# Fitting a minibinder to a Methylobacterium cupin

An isoleucine on a loop of the target marks this site, with the starting binder's tyrosine, phenylalanine and leucine gathered around it. The target is a cupin domain-containing protein from Methylobacterium, and the binder is a helical miniprotein of 69 residues. All structures and binding effects here are computed, and only experiments could confirm them.

Target: MNVLDHARQDVEAWREGVDTRMRVSALTNAHQLCIFEQFCAPGLGAPVHIHAVEEVLEVMEGQAEITLGDESRVVTADQSVVIPAGMRHGFRNIGTGILKVRATLAAAIFEASYDGRGEVSRRYTPP

Starting binder: DEYLENFIKLTVIIIVYDPDPATKQRHLSTLEKIKEEQKDDKELVDRIDEFIELFKSGKTEEAEKVFNN

Backbone model:
Amino acid sequence: MNVLDHARQDVEAWREGVDTRMRVSALTNAHQLCIFEQFCAPGLGAPVHIHAVEEVLEVMEGQAEITLGDESRVVTADQSVVIPAGMRHGFRNIGTGILKVRATLAAAIFEASYDGRGEVSRRYTPP
Amino acid sequence: DEYLENFIKLTVIIIVYDPDPATKQRHLSTLEKIKEEQKDDKELVDRIDEFIELFKSGKTEEAEKVFNN
Repeated sequence: MNVLDHARQDVEAWREGVDTRMRVSALTNAHQLCIFEQFCAPGLGAPVHIHAVEEVLEVMEGQAEITLGDESRVVTADQSVVIPAGMRHGFRNIGTGILKVRATLAAAIFEASYDGRGEVSRRYTPP
Repeated sequence: DEYLENFIKLTVIIIVYDPDPATKQRHLSTLEKIKEEQKDDKELVDRIDEFIELFKSGKTEEAEKVFNN
């Protein structure tokens, strides 16, 4: 049994004002999902994007405006949103402190395509 | 559609790079569903078929390039 100590895992600068900790991925022997956290400064978060897989996005602390398709909702601590594969979504911190979210993707690697730039991101793939 | 093409690119990324065979197979099945839904787009159907053929024959680097224009 390999126990992951998340307190010892690195926090990565993901984009301006957004830091990420990858908690569980293919690099830590997951096969069918990954789990990561993001720490977002006020006003910041994730621009509109898609994944090829389903996501569960949970607000752990703070207040987020989460956009899914054409709908936006305020989501707060201990609440989650299920994001279907291929659905455009994003979020931003609408509070005054750090927004902490936890995301689960239905694949062991990270992939995303961001709106407006044709940007495709691929992370945490084994060598 | 730009979003459909980007979704296919992400699906291809999972098929090529995800280490789990069941995950790869699930996403190969997703490409088959897209092919049926888009059956009137012959260029797209042909590109999906080319990708699948190259991938299944072990030509993974060539397969990935089908959608990496």

Each variant is made from, and compared with, the best design so far, called the template.

## The first helix and the loop after it

Does D20P weaken the binder's hold on the target?

Prediction: Yes, the hold is reduced, and Asp20 stays. Either residue in this binder loop rests against target His31, and binder Ile14 even gains contact with target Ala107. The contacts do not explain the loss, though proline may constrain the loop unfavorably.

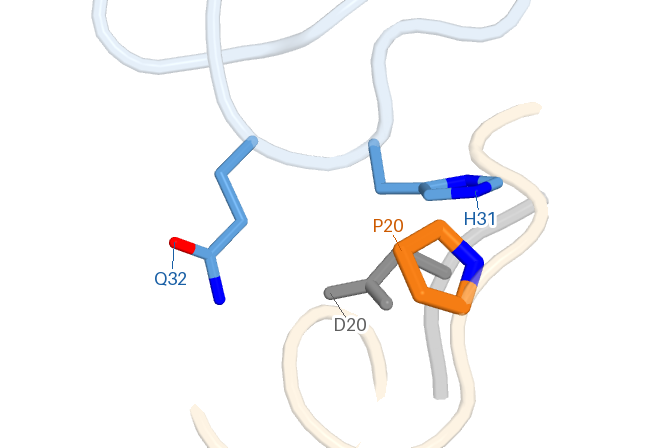
D20P beside target His31 and Gln32, with the old side chain gray, the new one orange and target residues blue. Each close-up shows one of several predicted models, with close polar atoms joined by dashes; only those that persist from model to model count as bonds in the text.

Would L10K make the binder better?

Prediction: Probably not; it looks far worse. Binder Leu10 nestles among target Ile50, His51, Glu111, Ala112, Ser113 and Val120, whereas the lysine variant cannot be placed reliably. Burying a charge there is probably costly, even near a glutamate. Leu10 stays.

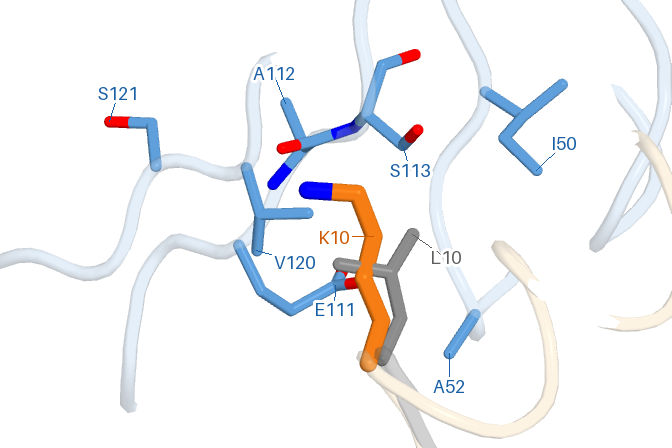
L10K laid onto the template's pose, among target residues including Ile50, Glu111 and Val120.

How does binding shift, if at all, with P19L?

Prediction: It hardly shifts, so Pro19 stays. Leucine keeps the loop's contact with target Pro126 but loses Ala26. Elsewhere, binder Tyr3 trades hydrogen bonds to target Arg88 and Asp115 for one to the Gly86 backbone, suggesting that the original bonds are replaceable.

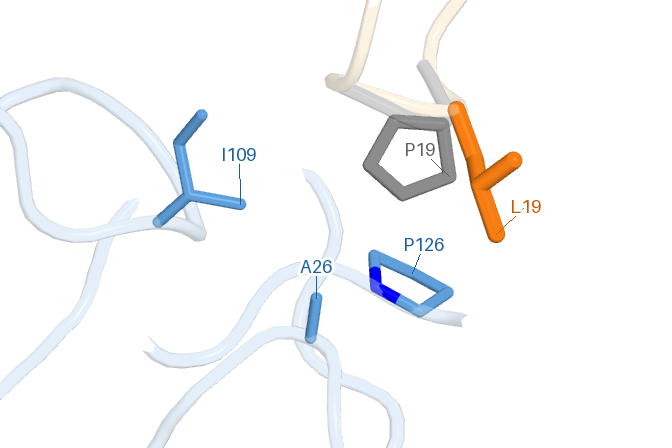
P19L with target Ala26, Ile109 and Pro126.

What is the net effect of Y3L on binding?

Prediction: A net gain, and Leu3 enters the template. Like tyrosine, it lies against target Ile50 and Arg88, but it gives up the Arg88 hydrogen bond and all contact with Asp115. Nonpolar packing may matter more at this end of the helix than polar bonds, which must compete with water.

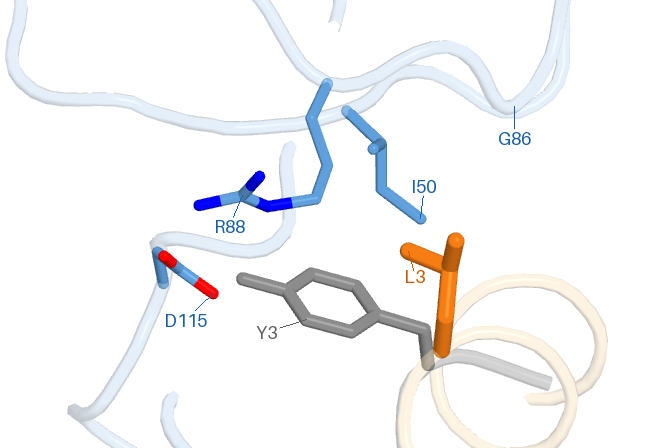
Y3L with target Ile50, Gly86, Arg88 and Asp115.

In what direction, if any, would N6L, Y17E and P19Y together move binding?

Prediction: Sharply downward, so none is kept. Binder Leu6 meets target Ser113, Glu17 forms a salt bridge with target Arg122, and Tyr19 hydrogen bonds to the backbone of target Ala30. These added contacts do not explain the loss. Tyr17's ring against Arg122 and Thr125 may be missed, but no substitution is tested alone.

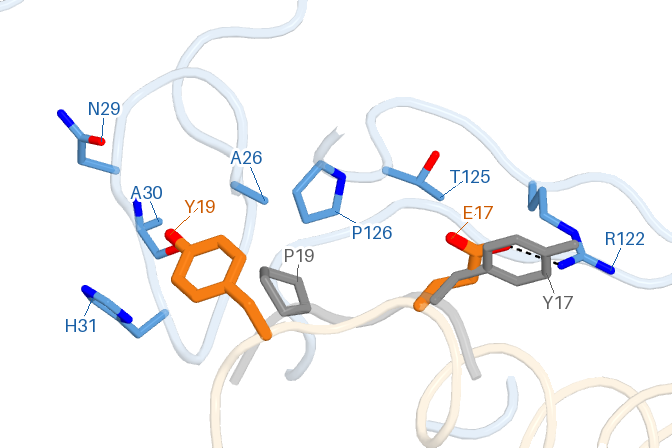
P19Y and Y17E with target residues including Ala30, Arg122, Thr125 and Pro126.

Does F7A loosen the binder's grip?

Prediction: Yes, greatly. Binder Phe7 spans target Ile50, Ala52, Ala85 and Gly86, while alanine only grazes Ile50. Small target residues let a broad ring lie close, and a methyl group probably leaves that surface uncovered. Phe7 stays.

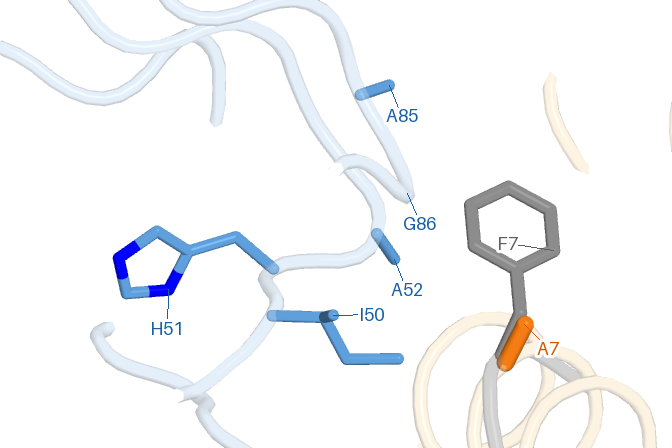
F7A with target Ile50, His51, Ala52, Ala85 and Gly86.

Would N6D improve the binder?

Prediction: Probably not; it looks unchanged, and Asn6 remains. In this template the asparagine only brushes target Ile50 and Ser113, while aspartate sits against Ser113 and hydrogen bonds to it. The cost of drawing a charge out of water may cancel that gain.

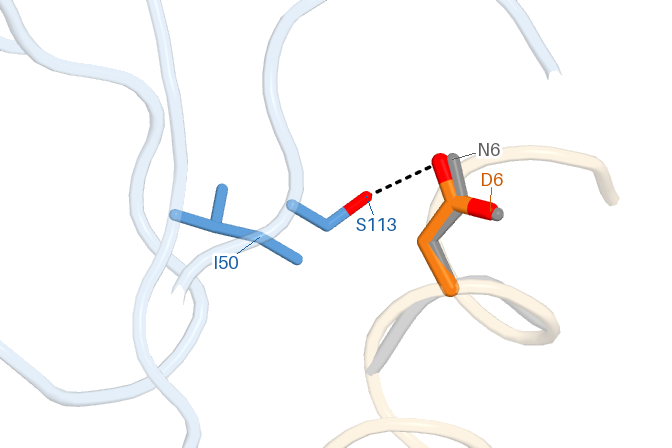
N6D with target Ile50 and Ser113.

How does binding respond to I13W, D18G and D20L together?

Prediction: It shifts far downward, and the template stands. Binder Ile13 originally covers target Val120 and Arg122, Asp18 lies near target His31, and Asp20 hydrogen bonds to target Gln32. The variant has no dependable bound arrangement. Tryptophan's bulk, glycine's flexibility or leucine's inability to make that bond could each contribute.

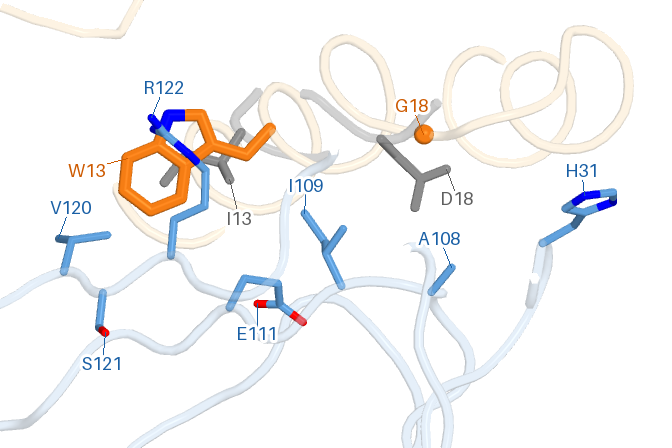
I13W and D18G with target residues including His31, Ala108, Val120 and Arg122.

What is the net effect of giving the template F7K?

Prediction: A large net loss, so Phe7 stays again. Of the target patch beneath the ring, lysine retains only Gly86. Together with the alanine result, this suggests that the position needs a broad nonpolar face, which length alone cannot supply.

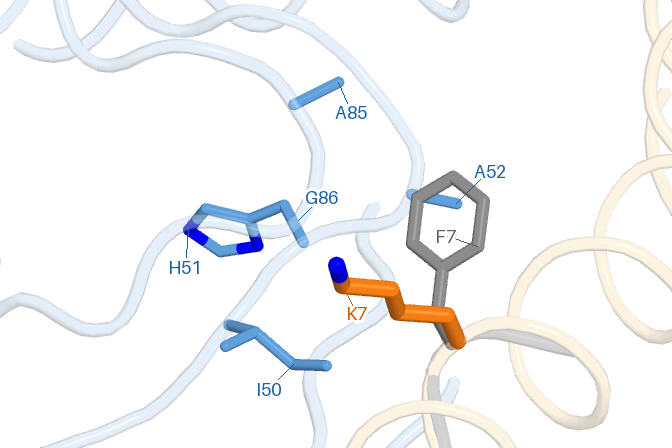
F7K with target Ile50, His51, Ala52, Ala85 and Gly86.

## Around target Glu111 and its preceding loop

Which way, if either, would N6Q, I14S and T23V move binding?

Prediction: Steeply downward, and all are discarded. Binder Gln6 hydrogen bonds to target Ser113, while position 23 stays at the fringe of target His31 and Gln32. Ser14 loses the packing that isoleucine makes on target Glu111. That gap is a plausible cause, though the combination prevents certainty.

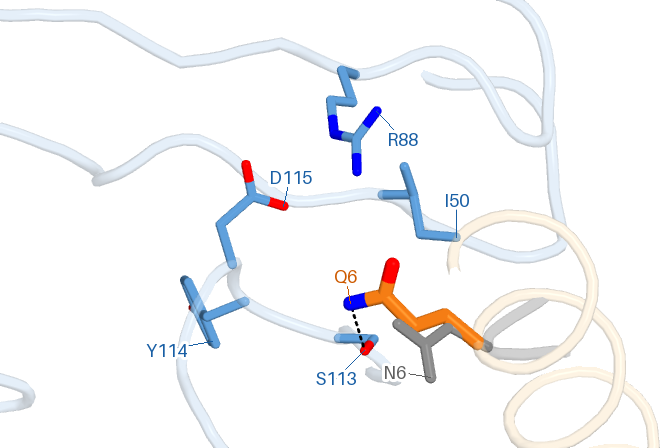
N6Q with target residues including Ile50, Ser113 and Asp115.

Do N6Q, I14F and P19K together reduce the binder's hold?

Prediction: Yes, severely, so the template is unchanged. No convincing complex emerges to compare with binder Ile14 on target Glu111, or Pro19 on target Ala26 and Pro126. Phenylalanine may crowd position 14, but Gln6 accompanies both this substitution and I14S, and Lys19 could also be responsible.

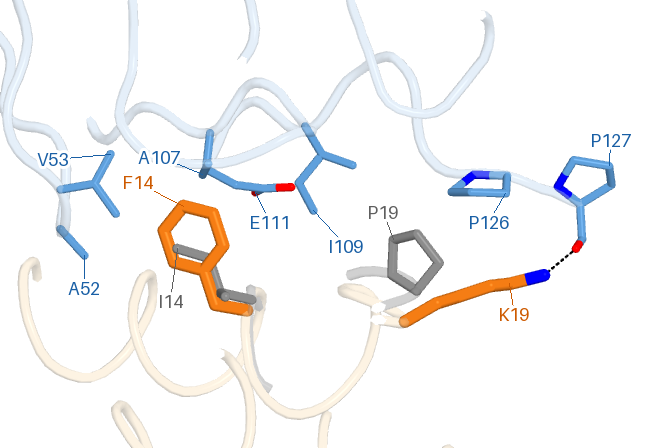
I14F and P19K with target residues including Ala52, Ile109, Glu111 and Pro126.

Would D18F make a better binder?

Prediction: Probably not; it looks much worse and is dropped. Binder Asp18 only skims target His31, Ala107, Ala108 and Ile109, yet with phenylalanine the binder's placement becomes uncertain. A position with little contact may still lack room for a ring.

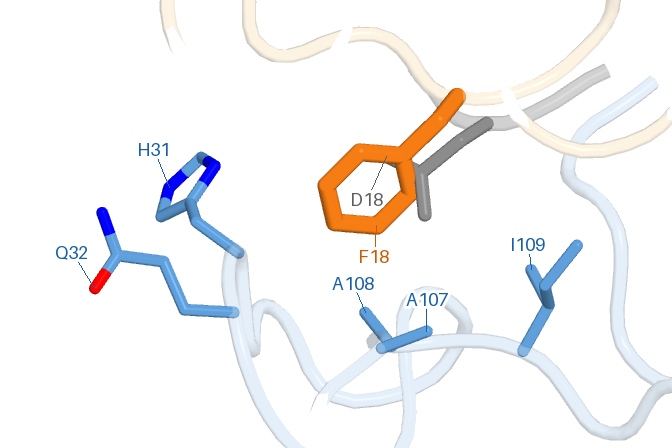
D18F with target His31, Gln32, Ala107, Ala108 and Ile109.

## Around target Ala52 and His31

How does binding shift, if at all, with T11N?

Prediction: It shifts upward, and Asn11 joins the template. Both threonine and asparagine make only glancing contact with target Ala52, but His27, on the binder's second helix, now settles against that alanine. The benefit may therefore be indirect, through how the helices sit.

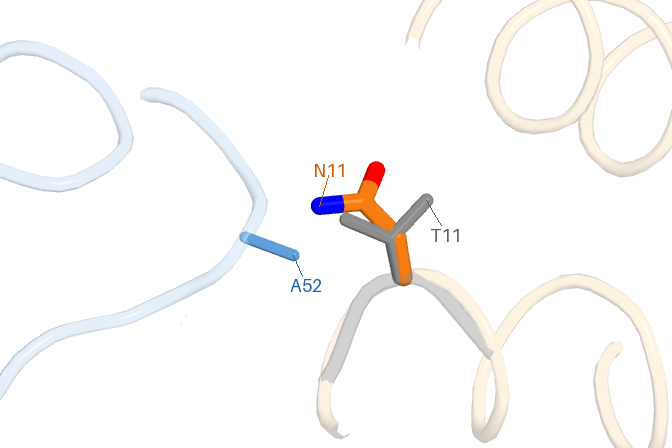
T11N beside target Ala52.

What is the net effect of following with N11I?

Prediction: A net loss, so Asn11 stays. Isoleucine also scarcely reaches target Ala52. Meanwhile binder His27 leaves Ala52, Phe7 loses target Ile50, and Asn6 loses a hydrogen bond to target Ser113. Isoleucine and threonine both branch next to the backbone, a shape that may seat the helix less well here.

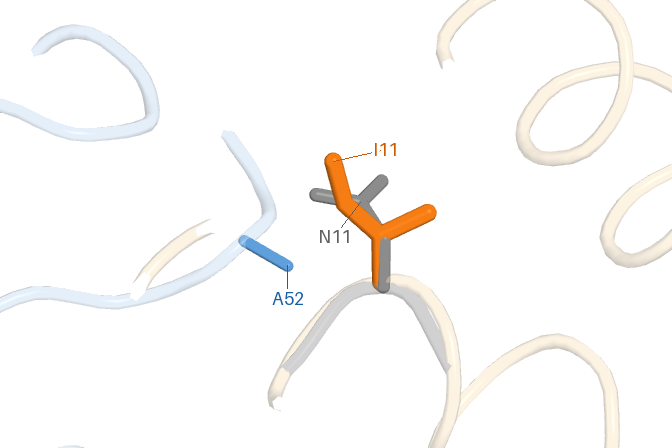
N11I beside target Ala52.

In what direction would D18S, H27Q and E61K move binding?

Prediction: Upward, and all are carried forward. Binder Gln27 replaces histidine's packing with a hydrogen bond to the backbone of target Ala52. Ser18 lightly touches target His31 and Ile109, and position 61 makes no lasting target contact with either side chain. The new bond is an appealing explanation, but its contribution is not isolated.

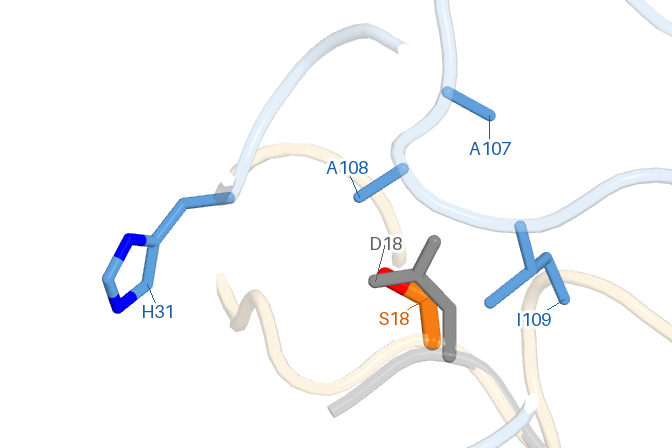
D18S with target His31, Ala107, Ala108 and Ile109.

Do I14V, S18N and D49S weaken the hold on the target?

Prediction: No, the hold is about the same, and the template is retained. Binder Val14 preserves packing against target Glu111, Asn18 adds hydrogen bonds to the backbones of target His31 and Ala108, and position 49 stays out of steady contact. Either the extra bonds add little or another substitution offsets them.

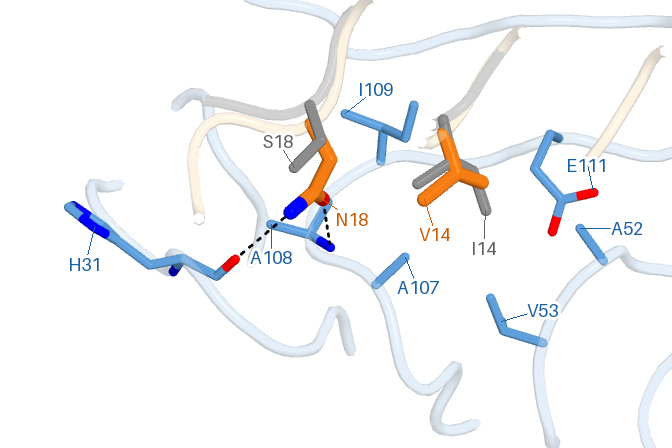
I14V and S18N with target residues including His31, Ala108 and Glu111.

## The whole interface

The best design carries Y3L, T11N, D18S, H27Q and E61K. It is predicted to bind far better than the starting binder, with a confidently modelled interface.

Final binder: DELLENFIKLNVIIIVYSPDPATKQRQLSTLEKIKEEQKDDKELVDRIDEFIELFKSGKTKEAEKVFNN

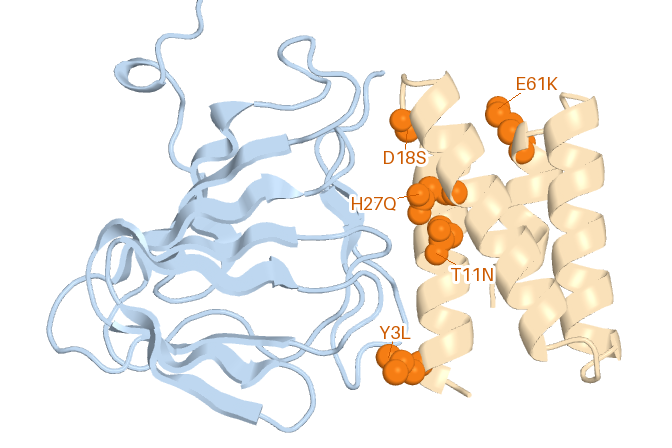
The final complex, with the target pale blue, the binder pale orange and side chains that differ from the start as orange spheres.

The predictions favor a nonpolar face on the binder's first helix. Its core is Phe7, over target Ile50, Ala52, Ala85 and Gly86, and Leu10, between target Ile50, Glu111 and Val120. Leucine is preferred to tyrosine at position 3. Binder Ile13, Ile14 and Tyr17 extend this face across target Val120, Glu111 and Arg122, and valine seems acceptable at 14, although these positions are varied only in combinations.

Around that face, the predictions favor modest polar side chains: asparagine at binder position 11, serine, aspartate or asparagine at 18, aspartate at 20, and possibly glutamine at 27 to reach the target backbone. They disfavor lysine at 7 or 10, alanine at 7, isoleucine at 11, phenylalanine at 18 and proline at 20. An added hydrogen bond or salt bridge does not by itself signal stronger predicted binding.